A minibinder against a UBP-type domain

The target was a UBP-type domain-containing protein, or possibly one domain of it: MAFKVKECEHLNNVTEVGVIEKAECSDCVEMGSNWVHLRKCVDCGYIGCCDSSVNKHATKHFQSKGHPVIVSAEEGENWAWCYNDEIFKRL

The starting design was a helical minibinder of 92 residues: QNAEERRYRRDKRRHKRLYKRNTRYMKKTIRLLEKQGETALAQEYRDGVPYDKDVYKIMQHADPAVVRYMVEDGEEMLEFLKEQYAEAKANQ

This is the structural model for those sequences.
Amino acid sequence: MAFKVKECEHLNNVTEVGVIEKAECSDCVEMGSNWVHLRKCVDCGYIGCCDSSVNKHATKHFQSKGHPVIVSAEEGENWAWCYNDEIFKRL
Amino acid sequence: QNAEERRYRRDKRRHKRLYKRNTRYMKKTIRLLEKQGETALAQEYRDGVPYDKDVYKIMQHADPAVVRYMVEDGEEMLEFLKEQYAEAKANQ
């Protein structure tokens, strides 16, 4: 009995959310806008707003920098998403 | 009005239903395997499927694309679990 497991090379070494030092979307703050939820780029630590937010800064960061993986920056949420492979990983 | 927002709400409802059904089939299959002495296989099921209350909570806050992924994944898993339960039951 084998359960299908989707694999993603970009998520292999992502095992925890890590430290969230300042829980805000800096680009929203700079422009005087608001966010709904926050995401953190695994590659560089950029924190930007989610796709339910008006500005979608986390997705814009992926589109401009090509960094494929985010984690939730919301307290108590332990998950990652790969933009490239479109795969969710519970951490 | 906003079709994307309506799709997002529908996907969250669908995920909730899939979560409940997947959990029920998983529990039924584990119980049956343990009765049959297949303890190692039952443990493999416990370890391999991350459908729990925390996943449900995550999907309430996750991005629309993530929820859509989890609906598709949950539909595939439900069919797999139904087949596994039927196999385990046939071996009684």

The target's site combined strand aromatics (Trp79, Trp81, Phe88), Phe3 in the N-terminal loop, and charged residues including Lys6, Arg39, Asp51, Glu77 and Arg90. The binder met it with helices 2 and 3 and their connecting loop. All structures and outcomes here were computed, and none was measured.

1. Substituting alanine 65 to valine and phenylalanine 80 to isoleucine sharply reduced predicted affinity. On helix 3, Phe80 had rested against the target's Ala2 and Phe3, while Ala65 grazed its Trp81. The candidate could not be placed reliably, and neither mutation could be blamed alone.

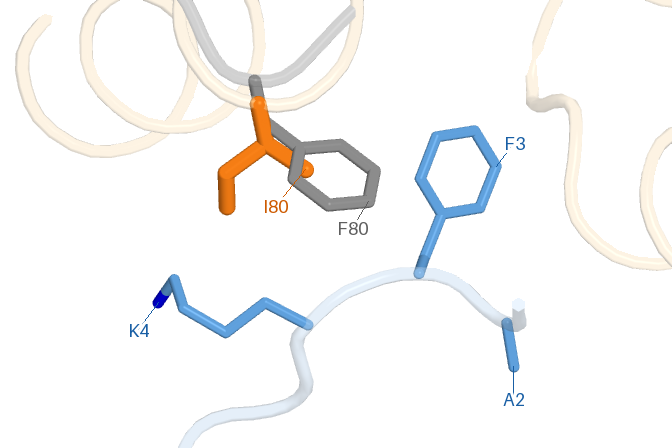
Phenylalanine 80 (gray) to isoleucine (orange), with target Ala2, Phe3 and Lys4 (blue). Each close-up shows one of several predicted models, with close polar atoms joined by dashes; a bond that most other predictions lack is treated as absent in the text.

2. Introduced into helix 3, glutamate 76 to tyrosine impaired modelled binding. The glutamate's salt bridge to target Lys6 disappeared, the tyrosine found no lasting partner, and binder Tyr69 also left that lysine. The negative charge probably helped hold Lys6 in place.

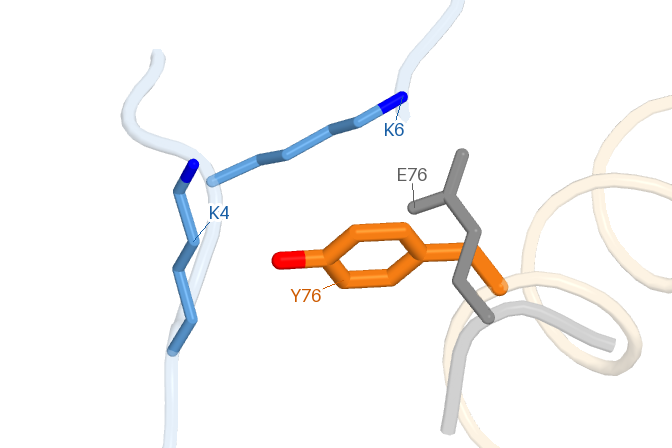
Glutamate 76 to tyrosine, with target Lys4 and Lys6.

3. With histidine 15 to tyrosine, the predicted interface was better, and this candidate became the current lead. Neither side chain, on helix 1, steadily touched the target, and binder Met59 and Met70 lost their packing against target Phe88. The contacts did not explain the gain.

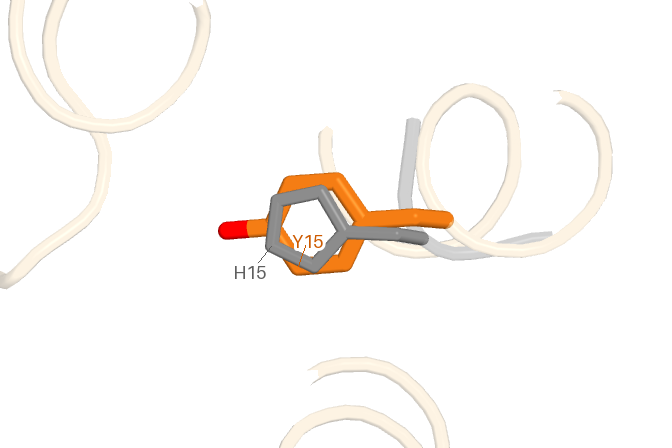
Histidine 15 to tyrosine, with no target residue close enough to draw.

4. In silico, affinity declined with glutamate 44 to methionine and lysine 57 to tyrosine. Both helix 2 positions stayed peripheral, brushing target Met1 and Glu77 respectively. Binder Asp54 gained a salt bridge to target Arg90 and two methionines regained target Phe88, but binder Pro50 lost its backbone hydrogen bond to that arginine. No single cause stood out.

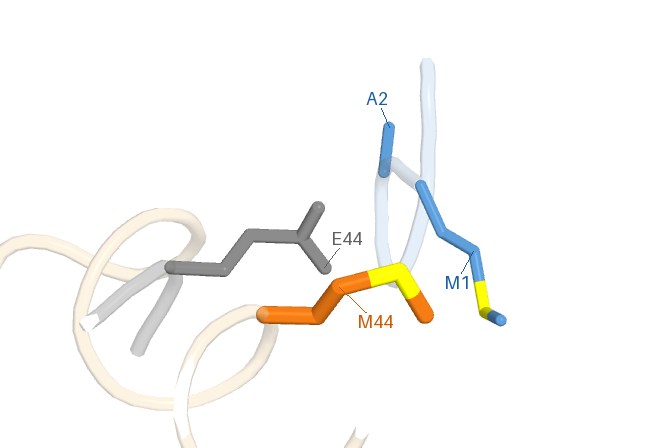
Glutamate 44 to methionine, with target Met1 and Ala2.

5. The computed binding outlook for alanine 65 to phenylalanine was negative. Where alanine had skimmed target Trp81, the ring lay against the target's Asp51, Trp81 and Tyr83. The extra contact did not pay, perhaps because it shielded a carboxylate from water.

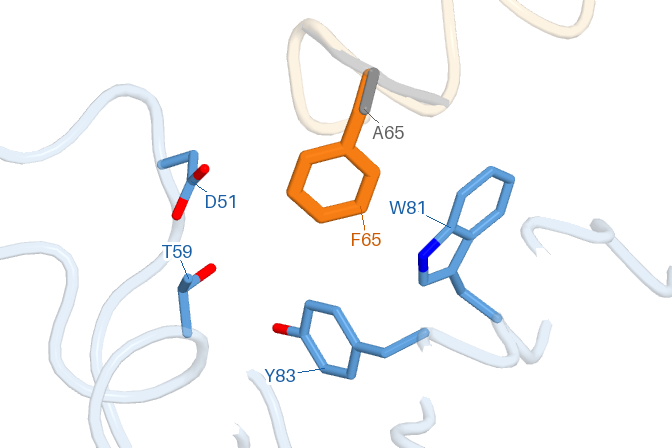
Alanine 65 to phenylalanine, with target Asp51, Trp81 and Tyr83.

6. Predicted affinity decreased following tyrosine 15 to histidine and glycine 48 to threonine. Position 48 traded a glancing contact with target Phe3 for one with Met1, and binder Pro50 and Val55 let go of target Arg90. Undoing the earlier gain at position 15 plausibly contributed, leaving threonine's own effect unclear.

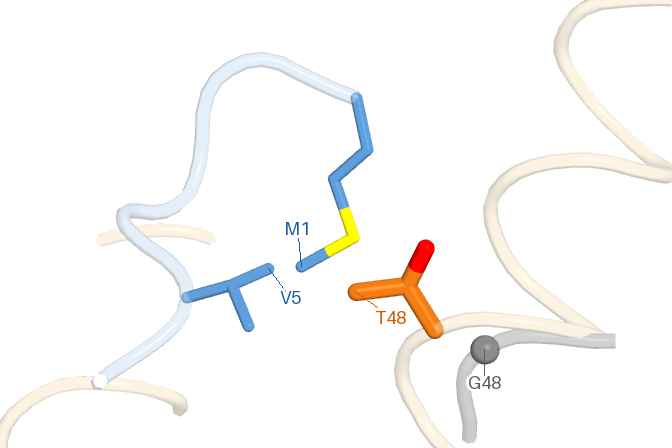
Glycine 48 to threonine, with target Met1 and Val5 and the old binder overlaid on the new pose.

7. Substituting methionine 26 to leucine and glycine 48 to histidine enhanced predicted affinity, and both passed into the current lead. On helix 2, His48 packed against the target's Met1 and Phe3, where glycine had scarcely reached Phe3. Position 26 lost its faint contact with that ring. The added packing seemed the likelier cause, though neither mutation was tested alone.

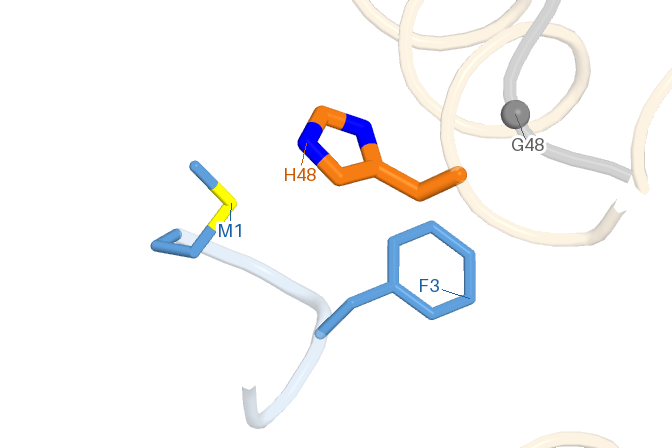
Glycine 48 to histidine, with target Met1 and Phe3.

8. In this binder, valine 66 to isoleucine impaired modelled binding. The helix 3 valine sat against the target's Trp81 and Phe88, and isoleucine reached Trp79 as well. Even one extra carbon may have crowded this aromatic patch.

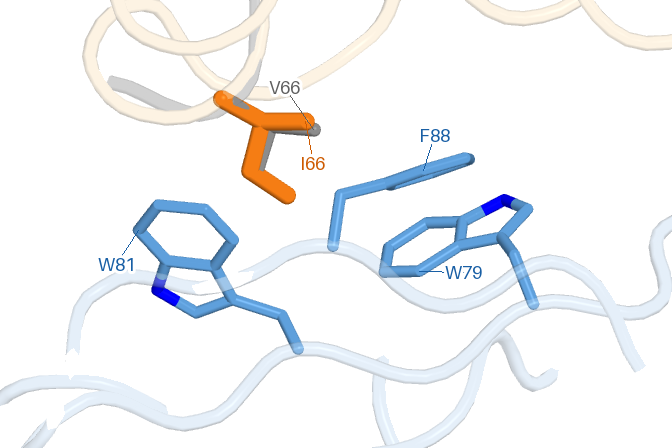
Valine 66 to isoleucine, with target Trp79, Trp81 and Phe88.

9. With aspartate 52 to glutamate and valine 66 to arginine, the predicted interface was far worse than the current lead's. Asp52 had paired with target Arg90, and Val66 had covered the aromatic patch, but now no reliable complex emerged. Forcing a long, charged side chain among those rings was a plausible cause, though not an isolated one.

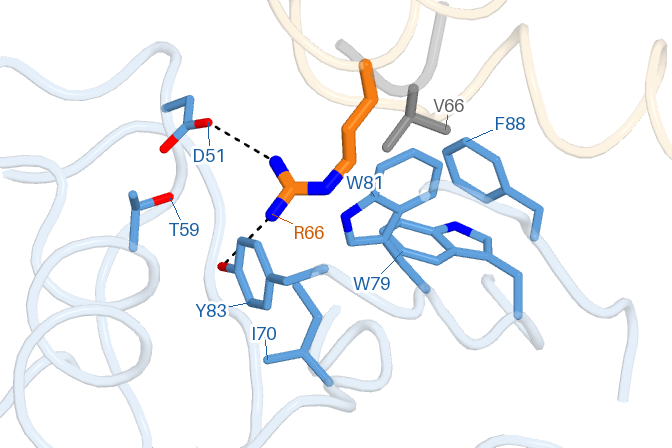
Valine 66 to arginine, with target residues including Trp79, Trp81 and Phe88.

10. Computed affinity declined steeply for alanine 62 to isoleucine. This loop position touched the target's Arg39 and Ser52 only lightly either way. Along helix 2, Met59 and His61 gained contacts, but Asp52 and Val55 lost target Arg90, and Ile58 lost target Trp79. Branched bulk in the loop probably shifted the helix.

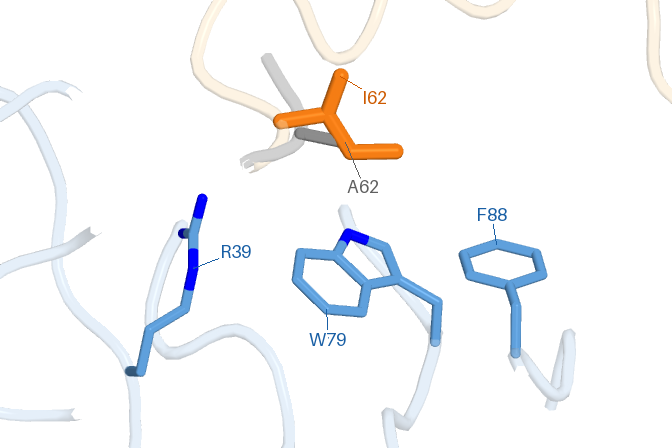
Alanine 62 to isoleucine, with target Arg39, Trp79 and Phe88.

11. The modelled binding outlook for proline 50 to glutamate was positive, making this the current lead. Proline's backbone hydrogen bond to target Arg90 vanished, and glutamate made no stable contact. The arginine exchanged binder Asp52 and Val55 for a salt bridge with Asp54 and packing with Tyr51. Removing a proline from within helix 2 may have let it settle more favorably.

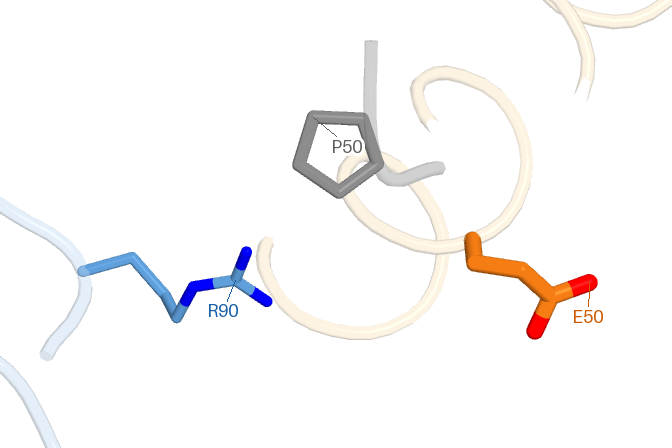
Proline 50 to glutamate, with target Arg90.

12. Expected affinity decreased greatly following aspartate 63 to glutamate. The loop residue kept its salt bridge with target Arg39 and stayed near the like charge of target Asp51, but binder His61 lost hydrogen bonds to the target's His37 and Glu77. The longer side chain apparently disturbed the neighboring geometry.

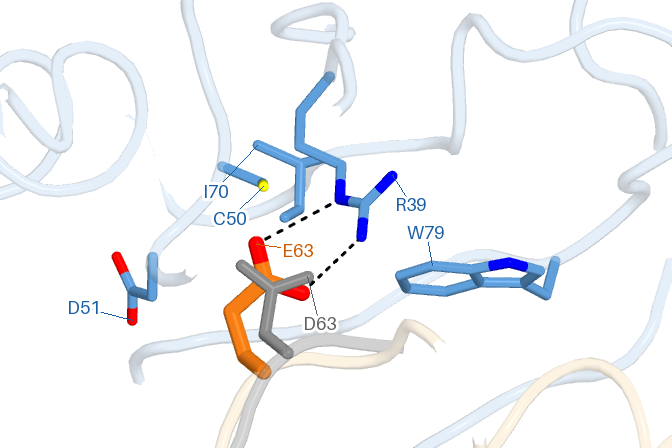
Aspartate 63 to glutamate, with target Arg39, Cys50 and Asp51.

13. The glutamate 44 to lysine substitution was roughly neutral for predicted affinity and was not kept. Glutamate had only brushed the target's first three residues, and lysine brushed Phe3 alone, so the sign of the charge seemed unimportant here.

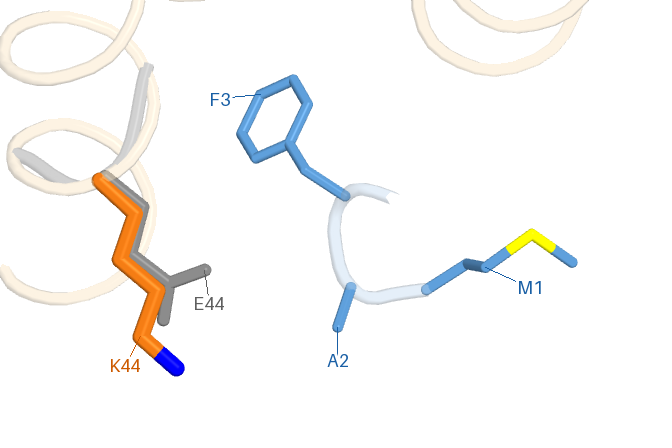
Glutamate 44 to lysine, with target Met1, Ala2 and Phe3.

14. Placed in helix 3, methionine 77 to phenylalanine impaired computed binding. Both side chains leaned on target Phe3, and binder Val55 even regained target Arg90. The contacts offered no clear explanation, though flexible methionine may have fitted the ring better.

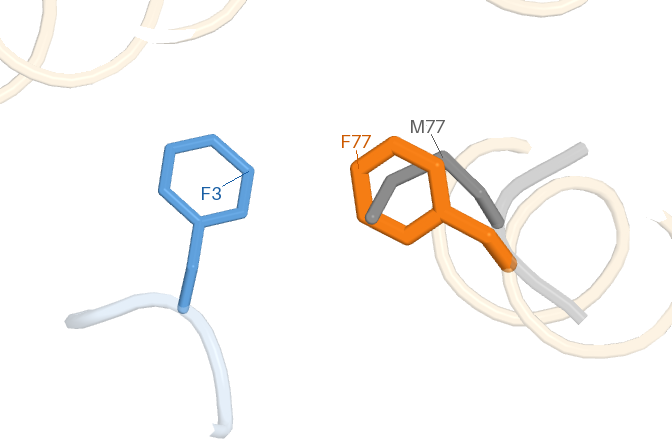
Methionine 77 to phenylalanine, with target Phe3.

15. With aspartate 63 to glutamate and proline 64 to asparagine, the predicted interface was worse. Glu63 kept the bridge to target Arg39 but lacked aspartate's hydrogen bond to the backbone of target Asp51, and Asn64 gave up proline's packing on that residue. The setback was milder than with glutamate alone, perhaps because binder His61 kept its hydrogen bonds.

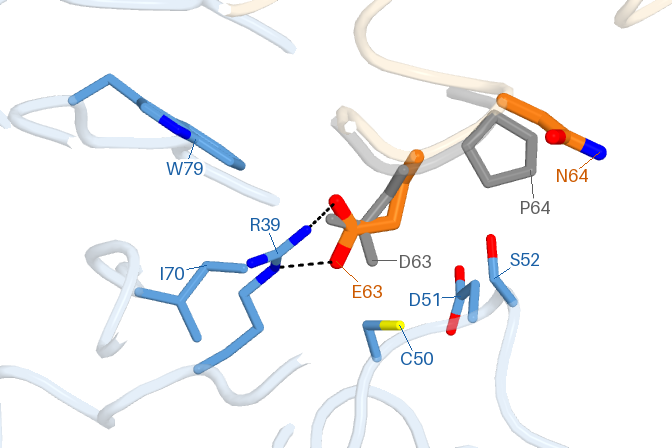
Aspartate 63 to glutamate and proline 64 to asparagine, with target Arg39, Asp51 and Ser52.

16. In silico, affinity for valine 66 to tryptophan fell far below the current lead's. Valine now rested on target Trp81, whereas the indole also reached Ile70, Trp79 and Phe88. Binder Tyr51 lost target Arg90, and binder His61 lost its hydrogen bonds to target His37 and Glu77, suggesting that the bulk pried the surfaces apart.

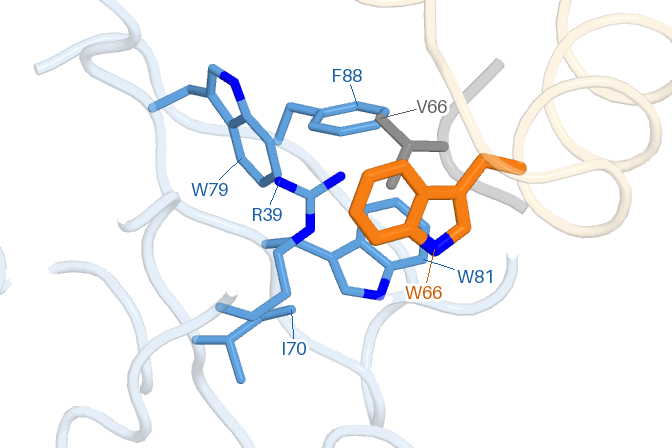
Valine 66 to tryptophan, with target Ile70, Trp79, Trp81 and Phe88.

17. The predicted binding outlook for aspartate 54 to glutamine was negative. The salt bridge from helix 2 to target Arg90 dwindled to a light touch. Binder Ile58 gained packing on the arginine, but this seemingly could not replace the charge pair.

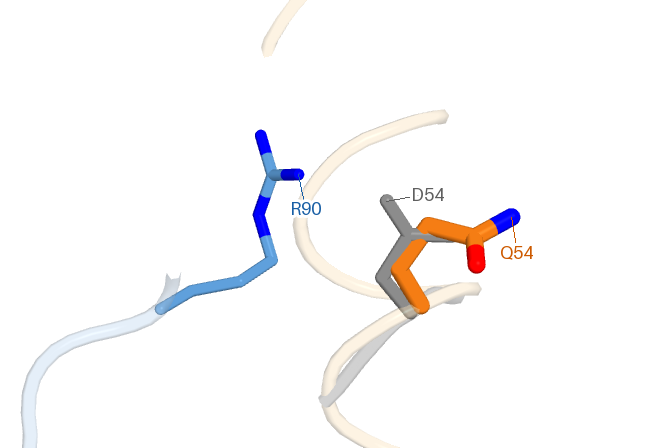
Aspartate 54 to glutamine, with target Arg90.

18. Modelled affinity was about maintained following histidine 61 to methionine, and the current lead stayed. At the end of helix 2, methionine preserved the backbone hydrogen bonds to the target's His37 and Arg39, and replaced a hydrogen bond to its Glu77 with packing. The backbone probably mattered more than the imidazole.

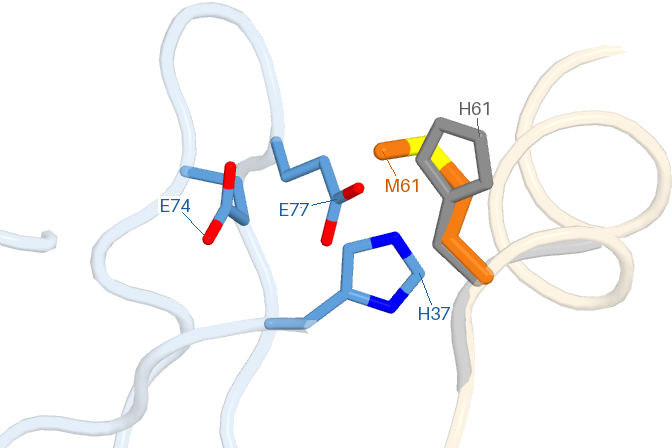
Histidine 61 to methionine, with target His37, Glu74 and Glu77.

19. The histidine 48 to valine substitution greatly reduced predicted affinity. Both residues lay against target Phe3, so the contacts alone did not explain it. A flat ring may have covered Phe3 better, and β-branched valine is also a poor helix former.

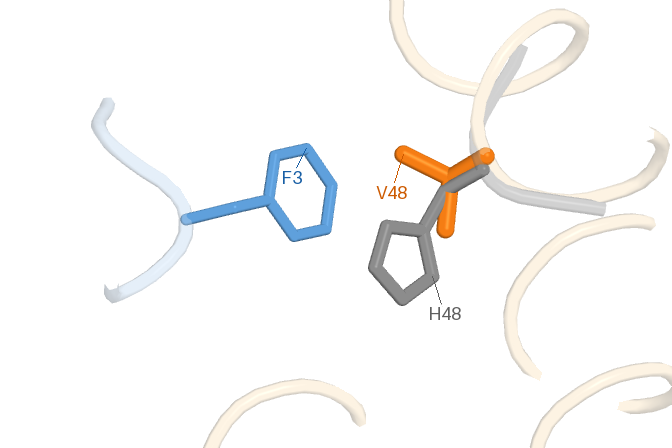
Histidine 48 to valine, with target Phe3.

The best design was candidate 11, which carried histidine 15 to tyrosine, methionine 26 to leucine, glycine 48 to histidine and proline 50 to glutamate. Its interface was confidently modelled and predicted to be far better than the starting one.

Its sequence was: QNAEERRYRRDKRRYKRLYKRNTRYLKKTIRLLEKQGETALAQEYRDHVEYDKDVYKIMQHADPAVVRYMVEDGEEMLEFLKEQYAEAKANQ

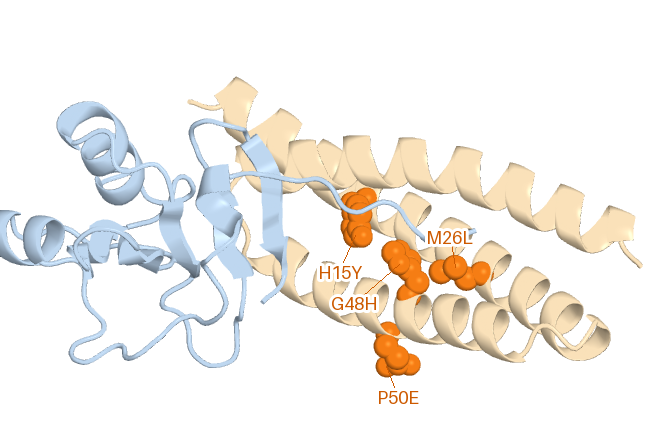
The final complex, with the target pale blue, the binder pale orange and the mutated side chains as orange spheres.

Overall, the predictions favored surrounding target Phe3 with binder Leu26, Tyr45, His48, Met77 and Phe80, preferring histidine to valine at 48 and methionine to phenylalanine at 77. The target's strand aromatics took hydrophobic packing from binder Val55, Ile58, Val66, Tyr69 and Met70. Around them, the models favored binder acids facing target bases: Asp54 with Arg90, the short Asp63 with Arg39, and Asp73 and Glu76 with Lys6. Binder position 61 supplied backbone hydrogen bonds as either histidine or methionine, while Tyr15 and Glu50 helped without steady contact. The predictions argued against adding bulk at binder positions 62, 65 or 66, lengthening the acid at 63, or removing the charge at 54 or 76.